# Fitting an antibody to an ArfGAP surface

How can an antibody grip a surface where charged side chains, hydrophobic groups and exposed backbone lie side by side? Covering nonpolar atoms is favorable, but polar atoms taken out of water need new partners. This site, on an ADP-ribosylation factor GTPase-activating protein from Tieghemiomyces parasiticus, poses that problem for an antibody Fv.

Target sequence: MEVVGRLQALLREPSNSTCADCDESGPRWASVNLGIFICLRCSGIHRSLGTHLSQVRSVDLDRWEEVHVDTMQRVGNERARVYWSRTGRHLLAANPHDDR

Starting Fv: VH: QVQLVQSGAEVKKPGSSVKVSCKASGGSSDFAGLGWVRQAPGQGLEWVGSVSHNTGLLNYARKFQGRVTITADKSSNIAYMELTSLRFEDTAVYYCARGEKYEYDPNSNHRYYGLDVWGQGTTVTVSS VL: QSALTQPPSASGSPGQSVTISCTGTYNILRYYNYVSWYQQHAGKVPKLMIFEASKRASGVPDRFSGSKSGNTASLTVSGLQAEDEADYYCSSLFDSRPRYVFGGGTKLTVL

Here is the predicted structure of the unmutated complex.
């Protein structure tokens, strides 16, 4: 499908091949409002923050719409990391798997 | 209401292969992947693998990697699990199962990762 | 061995409460709520009881409840009835792909 095909293409981009928050390999989860691909553990932490901060979807298990893929394409893990490094604003700072 | 109907029981010899089918009927084509779970006699549930309906991604439990192949035919709504190089310990009931889709709200985190629709099971007996 | 550990058995008398634990190895349950619980009567297919650690599936009585604290999930059956005698399994996603794992199961006996 077109949405699914676009999503798969984005996942093949090298910058999206590691979790935006913790660098774990092969993320298959996403924050569709923040435009980043994240691992399972970080997805759980994002869900605990509430949907006003992060709206989590599984690449494999959840329905995706064009607007979600558009946001992922516009942002992506590279742009998000650059933004965080320049501003110091990272939702799940250096230790996303530690106590929260 | 979605129903999953599986192929009938099989008796196989060690070293052979089995291919179990699972047909979805009465349901939406918009479902969260299809999984395969087995249960040996007197034992617990064991996840075998799955196919993502959205992406076609195949995920296999490490123990079955190299011996299992999961396929799906979207036009017929039939999925298959093939297990090769059968051993006596592969004797089990094999279930297909899936999570039912929920109505999505873009402002909520809908969850449906549980397997709430199960096939009736296919008994595979590996015997010489 | 499973990445989810359950006691092999549990028991209670009618009307009592019984809690079944499910503990992850490697802290696999600590960061997320993708835990489900299944009931299986002898000779029957499994039935989803709880998903997202604490939400009841459709048609499940409210005497079944789930919770999670840290790396341990719990299923509590209150007001125990004879028909609650069954095997109970926890399950979770355990990596990004995603892949599932099941606990070894708990045989609940109603005395």
């Amino acid at each position: 499908m077109e949405v699914v095909g676009r999503l798969q293409a984005l996942l093949r981009e090298p910058s999206n091949s590691t979790c935006a928050d913790c660098d774990e390999s092969g993320p298959r989860w996403a924050s569709v409002n923040l435009g980043i691909f994240i691992c399972l553990r970080c997805s759980g932490i994002h869900r605990s923050l509430g949907t006003h901060l992060s709206q989590v979807r599984s690449v494999d298990l959840d329905r995706w719409e064009e607007v979600h893929v558009d946001t992922m394409q516009r942002v992506g893990n590279e742009r998000a990391r650059v933004y965080w490094s320049r501003t110091g604003r990272h939702l799940l700072a250096a230790n996303p798997h530690d106590d929260r | 209401q979605v129903q999953l109907v599986q192929s009938g029981a099989e008796v196989k010899k060690p070293g052979s292969s089995v291919k179990v089918s699972c047909k979805a009927s009465g349901g939406s084509s918009d479902f969260a992947g299809l999984g395969w779970v087995r249960q040996a006699p007197g034992q617990g549930l064991e996840w075998v693998g799955s196919v993502s309906h959205n992406t076609g991604l195949l995920n296999y439990a490490r123990k079955f990697q190299g011996r299992v192949t999961i396929t799906a035919d979207k036009s017929s709504n039939i999925a298959y699990m093939e297990l090769t190089s059968l051993r006596f310990e592969d004797t089990a009931v094999y279930y297909c199962a899936r999570g039912e889709k929920y109505e999505y709200d873009p402002n909520s985190n809908h969850r449906y990762y549980g397997l709430d629709v199960w096939g009736q099971g296919t008994t595979v007996t590996v015997s010489s | 061995q499973s990445a989810l550990t359950q006691p092999p058995s549990a028991s209670g008398s009618p009307g009592q409460s019984v809690t079944i634990s499910c503990t992850g190895t490697y802290n696999i349950l600590r960061y997320y709520n993708y835990v489900s619980w299944y009931q299986q009567h002898a000779g029957k297919v499994p039935k989803l009881m709880i998903f997202e650690a604490s939400k009841r599936a459709s048609g499940v009585p409210d005497r079944f409840s789930g919770s999670k604290s840290g790396n341990t999930a719990s299923l509590t059956v209150s007001g125990l009835q004879a028909e609650d005698e069954a095997d109970y399994y926890c399950s979770s996603l355990f990596d990004s792909r995603p892949r599932y794992v099941f606990g070894g199961g708990t045989k609940l006996t109603v005395l």

All structures and binding outcomes here come from a model, and none has been measured. Numbering is sequential along each chain. Each variant is built on, and compared with, the working design, meaning the best so far.

## Heavy-chain Y113L

What happens when leucine replaces this CDR-H3 tyrosine?

Result: Predicted affinity decreases. Heavy-chain Tyr113 packs against target Trp29, Leu61 and Asp62 and hydrogen-bonds to Arg47 and Asp62. Leucine keeps no steady contact, and the pose shifts, probably because it lacks the ring's reach and the hydroxyl.

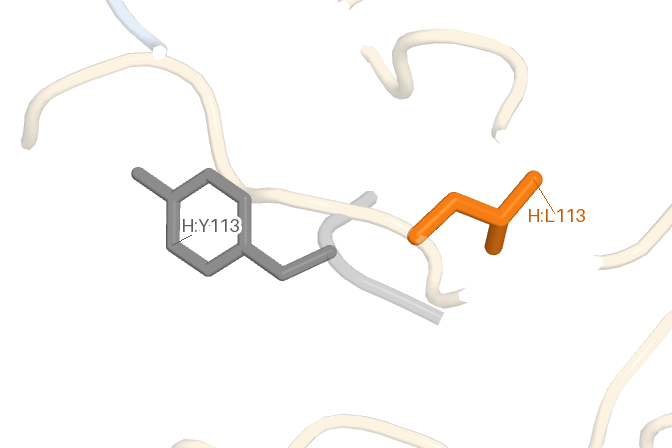
Heavy-chain Y113L, old binder overlaid on the new pose, with the old side chain gray and the new orange; target residues, blue in these close-ups, are too distant to appear. These views use one predicted model apiece and draw its polar contacts as dashes; the text goes by what most predictions agree on, which may be fewer bonds.

## Light-chain R97D

How does a charge reversal in CDR-L3 fare?

Result: The predicted effect is negative. Light-chain Arg97 only grazes target Arg28 and Asp60, and aspartate makes no lasting contact. Light-chain Asp95 gains contacts, but hydrogen bonds from light-chain Tyr34 to target Arg47 and heavy-chain Thr55 to target Asp60 disappear, suggesting an indirect cost.

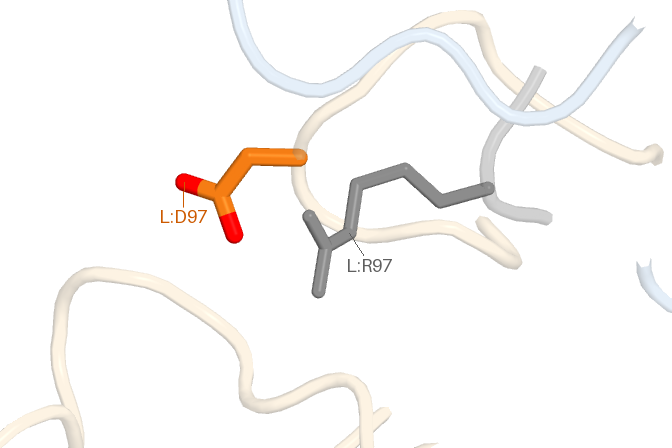
Light-chain R97D, old binder overlaid on the new pose, with no target residue in range.

## Light-chain S96D

What does aspartate do in place of this CDR-L3 serine?

Result: Predicted affinity is higher, and S96D enters the working design. Serine hydrogen-bonds to the backbone of target Leu40 and, through its own backbone, to Trp29. Aspartate bonds to the backbones of target Arg28 and Leu40 and packs against Cys39 and Leu40. A short carboxylate plausibly suits these backbone NH groups. Heavy-chain Arg111 also gains a salt bridge to target Asp62.

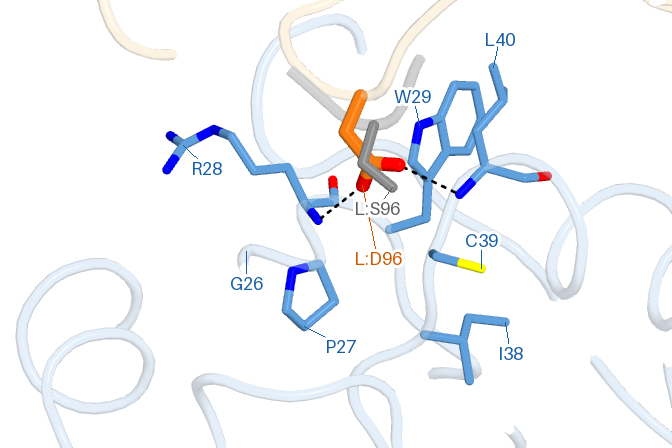
Light-chain S96D among target Arg28, Trp29, Cys39 and Leu40.

## Light-chain D96M

What follows if the new aspartate becomes methionine?

Result: Predicted affinity is much lower, and the model finds no reliable binding arrangement. Methionine is longer and cannot reproduce the aspartate's hydrogen bonds to target Arg28 and Leu40. This spot appears to favor a small polar group.

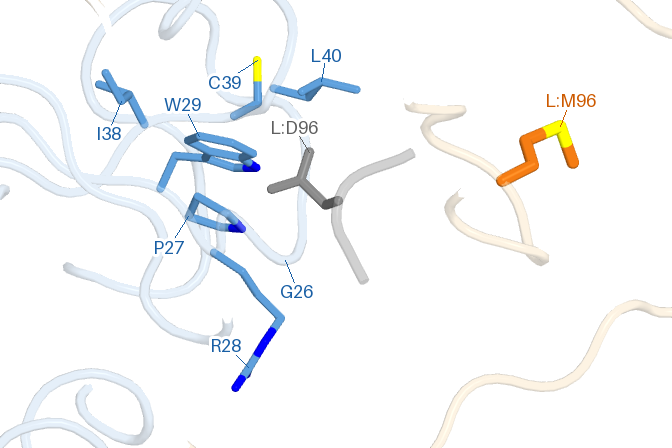
Light-chain D96M, overlaid on the earlier pose beside target Arg28, Cys39 and Leu40.

## Light-chain Y34E

How does glutamate compare with this CDR-L1 tyrosine?

Result: The change is predicted to be strongly deleterious. Light-chain Tyr34 lies against target Trp29, Leu40 and Arg47 and hydrogen-bonds to Ser43. Glutamate holds none of these contacts and forms no salt bridge with Arg47, so aromatic packing seems to matter more here than opposite charge.

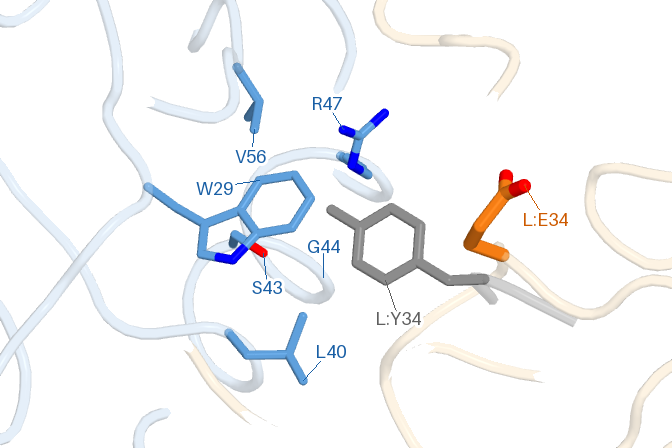
Light-chain Y34E with target Trp29, Leu40, Ser43 and Arg47.

## Heavy-chain N109L + light-chain D96I

What do branched hydrophobic residues do in CDR-H3 and CDR-L3?

Result: Predicted affinity decreases sharply, with no dependable pose. In the working design, heavy-chain Asn109 packs against target Arg47, Thr51, Gln55 and Val56 and hydrogen-bonds to the backbones of Ser54 and Val56. Both changes remove side chains that bond to target backbone, so either could be responsible.

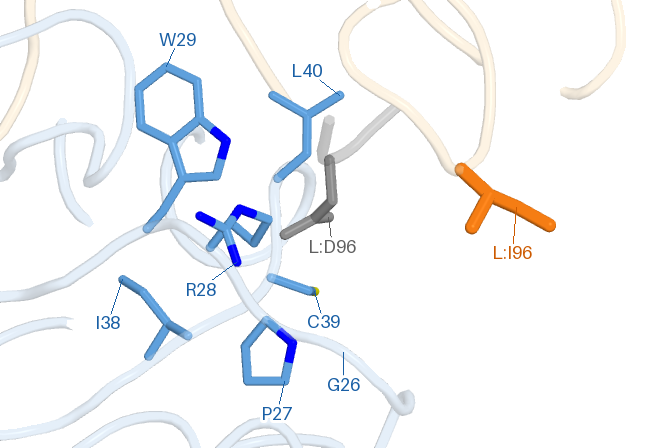
Light-chain D96I, overlaid on the earlier pose near target Arg28, Cys39 and Leu40.

## Heavy-chain Y104S + light-chain D96S

What is the effect of serine at both positions?

Result: The predicted effect is strongly negative, and the complex cannot be placed with confidence. Serine is probably too short to keep the hydrogen bond from heavy-chain Tyr104, in CDR-H3, to target Arg57. D96S alone would simply restore the starting design, which has a defined interface, so Y104S likely contributes.

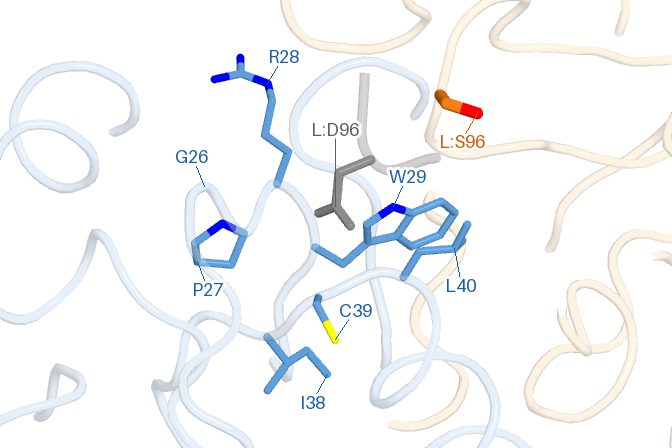
Light-chain D96S, overlaid on the earlier pose next to target Arg28, Trp29 and Leu40.

## Heavy-chain S52N + N109D

How do these polar swaps in CDR-H2 and CDR-H3 turn out?

Result: Predicted affinity is lower. Heavy-chain Asn52 keeps the serine's packing on target Asp60 and adds hydrogen bonds to the backbones of Val59 and Asp62. Heavy-chain Asp109 forms a salt bridge with target Arg57 but gives up the asparagine's contacts, and the pose moves. Losing the amide's hydrogen-bond donor may outweigh the gains, although neither change is tested alone.

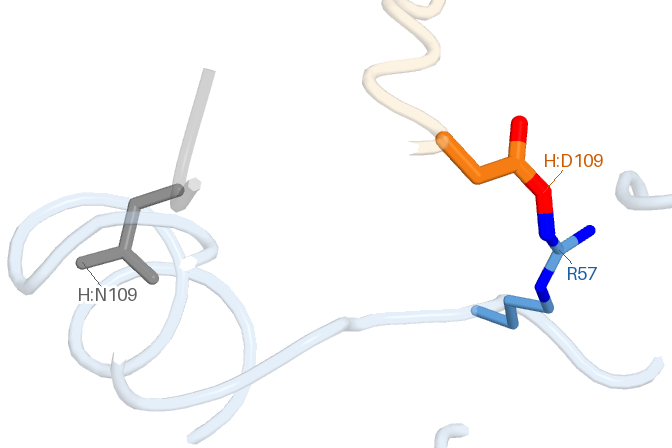
Heavy-chain N109D and target Arg57, old binder overlaid on the new pose.

## Heavy-chain Y104Q + R111N + light-chain D96M

What happens with new amides in CDR-H3 and methionine in CDR-L3?

Result: The combination is predicted to be highly deleterious and yields no credible pose. It removes heavy-chain Tyr104, a partner of target Arg57, and heavy-chain Arg111, which pairs with target Asp62. D96M alone has a similar outcome, so little can be learned about the other changes.

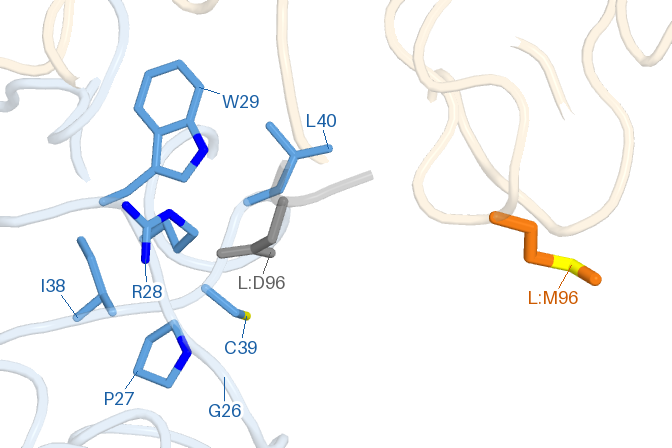
Light-chain D96M, overlaid on the earlier pose among target Arg28, Cys39 and Leu40.

## Heavy-chain A32P

How does proline behave at this CDR-H1 position?

Result: Predicted affinity decreases. Neither alanine nor proline steadily touches the target here, so direct contacts offer no explanation. Proline may reshape the backbone, since heavy-chain Ser52 and Asn54 rearrange their contacts along target Val59 to Arg63.

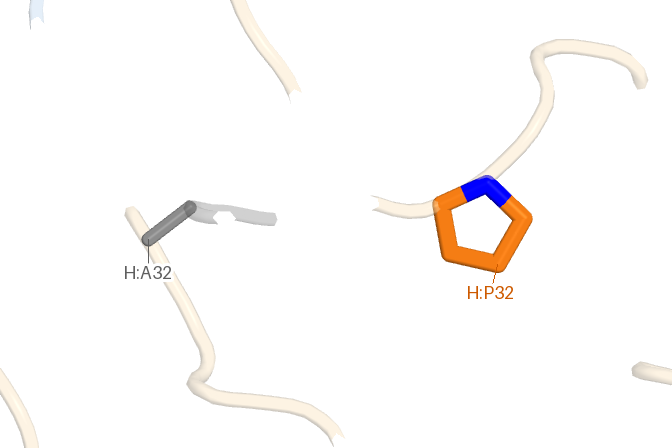
Heavy-chain A32P, old binder overlaid on the new pose, with no target residue near enough to draw.

## Heavy-chain N54L + Y104S + light-chain Y31F

What comes of changing CDR-H2, CDR-H3 and CDR-L1 together?

Result: Predicted affinity is far lower, and no trustworthy pose emerges. Heavy-chain Asn54 normally hydrogen-bonds to the backbones of target Val59, Asp60 and Asp62, while light-chain Tyr31 rests against target Arg41, Ile45 and His97. Y104S again removes the tyrosine that reaches target Arg57, making it a suspect, but the effects cannot be separated.

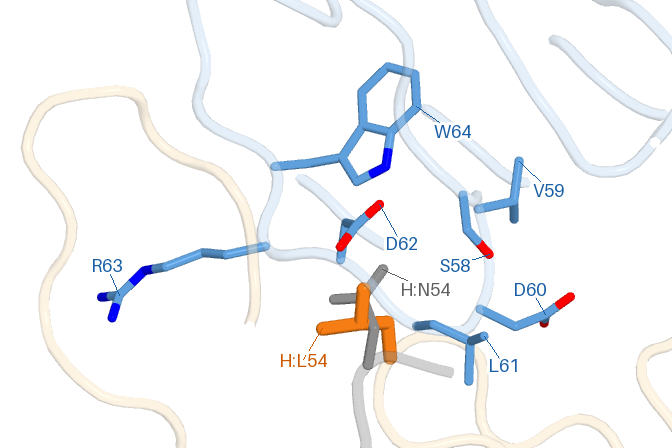
Heavy-chain N54L beside target Val59, Asp60, Leu61 and Asp62.

## Heavy-chain S29N + Y104W + Y113S

How does the design respond to asparagine in CDR-H1, with tryptophan and serine in CDR-H3?

Result: The predicted effect is large and negative. Heavy-chain position 29 stays out of contact, and Trp104 trades the tyrosine's hydrogen bond for packing on target Arg57 and His68. Heavy-chain Ser113 loses contact with target Trp29, Leu61 and Asp62, and the Arg111 salt bridge to target Asp62 breaks. Given Y113L, the missing tyrosine at 113 is a likely contributor.

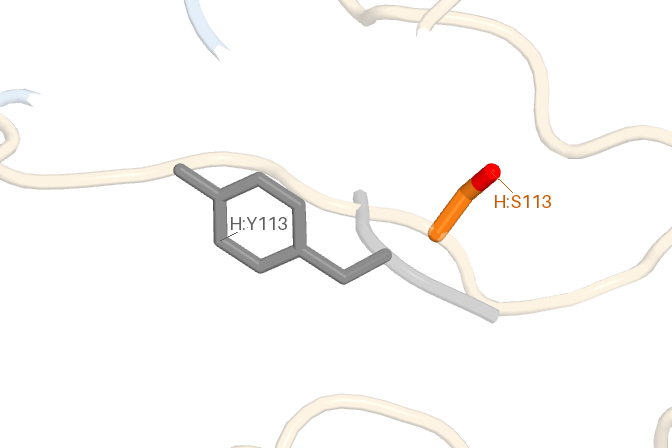
Heavy-chain Y113S, old binder overlaid on the new pose, with no target residue close by.

## Heavy-chain N54K + R111N

What if CDR-H2 gains a positive charge while CDR-H3 loses one?

Result: Predicted affinity decreases steeply, leaving the pose uncertain. Lysine might seem suited to target Asp60 and Asp62, but Arg63 is also close. R111N meanwhile removes an existing salt bridge to target Asp62. Either change could explain the loss.

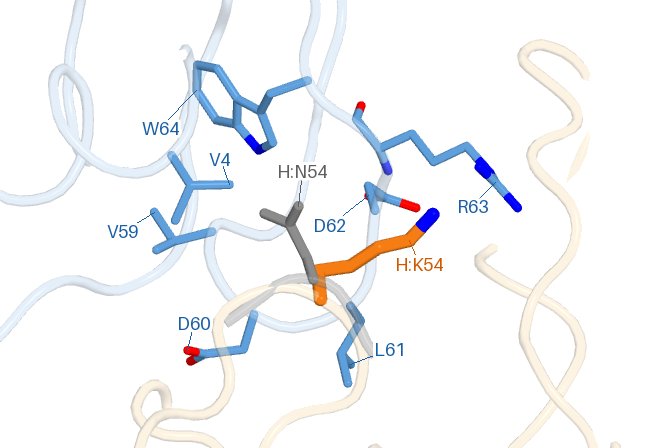
Heavy-chain N54K near target Asp60, Asp62 and Arg63.

## Heavy-chain S29E + light-chain D96Y

How do glutamate in CDR-H1 and tyrosine in CDR-L3 fare together?

Result: The pair is predicted to be very deleterious, with no convincing pose. Heavy-chain Ser29 has no stable target contact to lose. The likelier cause is a bulky ring where light-chain Asp96 bonds to the backbones of target Arg28 and Leu40, consistent with D96M.

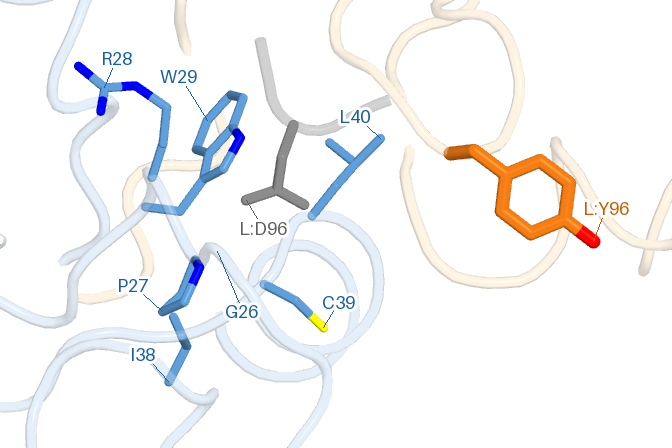
Light-chain D96Y, overlaid on the earlier pose alongside target Arg28, Cys39 and Leu40.

## Heavy-chain G33L + N54L + light-chain I28Q

What do leucines in CDR-H1 and CDR-H2 do alongside glutamine in CDR-L1?

Result: Predicted affinity increases, and the working design takes on all three changes. Heavy-chain Leu33 reaches target Leu61, where glycine makes no steady contact. Heavy-chain Leu54 exchanges the asparagine's hydrogen bonds for packing on target Leu61, Asp62 and Arg63. Light-chain Gln28 merely brushes target Arg41, while the isoleucine has no lasting contact. Hydrophobic cover for target Leu61 is a plausible reason, though no change is isolated.

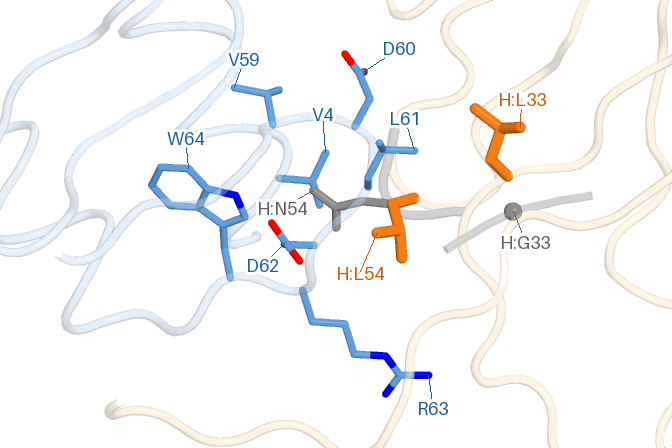
Heavy-chain N54L and G33L with target Asp60, Leu61, Asp62 and Arg63.

## Heavy-chain G99L + light-chain Y31F

What follows from leucine in CDR-H3 and phenylalanine in CDR-L1?

Result: The predicted effect is positive, and both changes are kept. Heavy-chain Leu99 adds packing on target Leu61 that glycine lacks. Light-chain Phe31 loses the hydrogen bond to the backbone of target His97 but retains packing on Arg41, Ile45 and His97. Further burial of Leu61 may drive the gain, though the changes share the credit. Both Y31F and N54L are thus tolerated here, strengthening the earlier suspicion of Y104S.

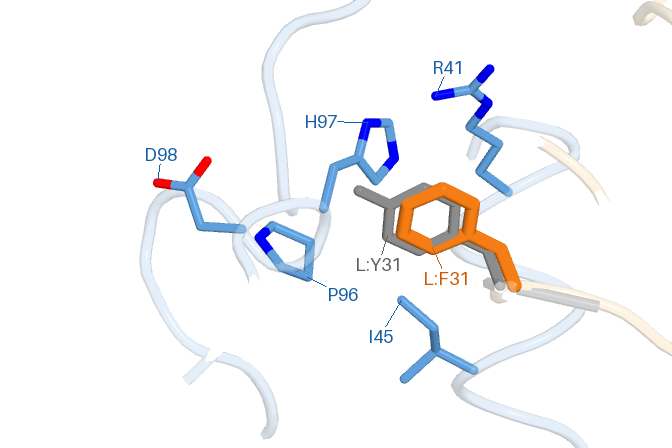
Light-chain Y31F with target Arg41, Ile45 and His97.

## What this target wants from a binder

The best design carries heavy-chain G33L + N54L + G99L and light-chain I28Q + Y31F + S96D. Its modelled interface is confident, and its predicted affinity is much higher than that of the starting design.

Final Fv: VH: QVQLVQSGAEVKKPGSSVKVSCKASGGSSDFALLGWVRQAPGQGLEWVGSVSHLTGLLNYARKFQGRVTITADKSSNIAYMELTSLRFEDTAVYYCARLEKYEYDPNSNHRYYGLDVWGQGTTVTVSS VL: QSALTQPPSASGSPGQSVTISCTGTYNQLRFYNYVSWYQQHAGKVPKLMIFEASKRASGVPDRFSGSKSGNTASLTVSGLQAEDEADYYCSSLFDDRPRYVFGGGTKLTVL

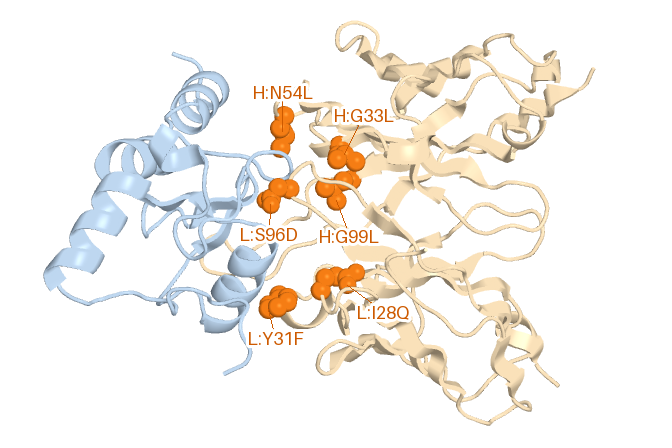
The final complex, target pale blue and binder pale orange, with side chains that differ from the start as orange spheres.

The predictions favor hydrophobic packing around target Leu61, supplied by leucines at heavy-chain 33, 54 and 99. They also favor tyrosines at heavy-chain 113 and light-chain 34, which combine packing on target Trp29 with hydrogen bonds to Arg47 and its surroundings. At light-chain 31, phenylalanine appears sufficient against target Arg41, Ile45 and His97.

Among polar contacts, the clearest preference is aspartate at light-chain 96, facing the backbones of target Arg28 and Leu40. Evidence from combined changes also supports keeping heavy-chain Asn109 against target backbone, Tyr104 against target Arg57, and Arg111 against target Asp62.

The predictions disfavor bulky or nonpolar residues at light-chain 96, loss of the central tyrosines, proline at heavy-chain 32 and aspartate at light-chain 97. A nearby target arginine is not reason enough to add an acid if doing so sacrifices existing packing or hydrogen bonds.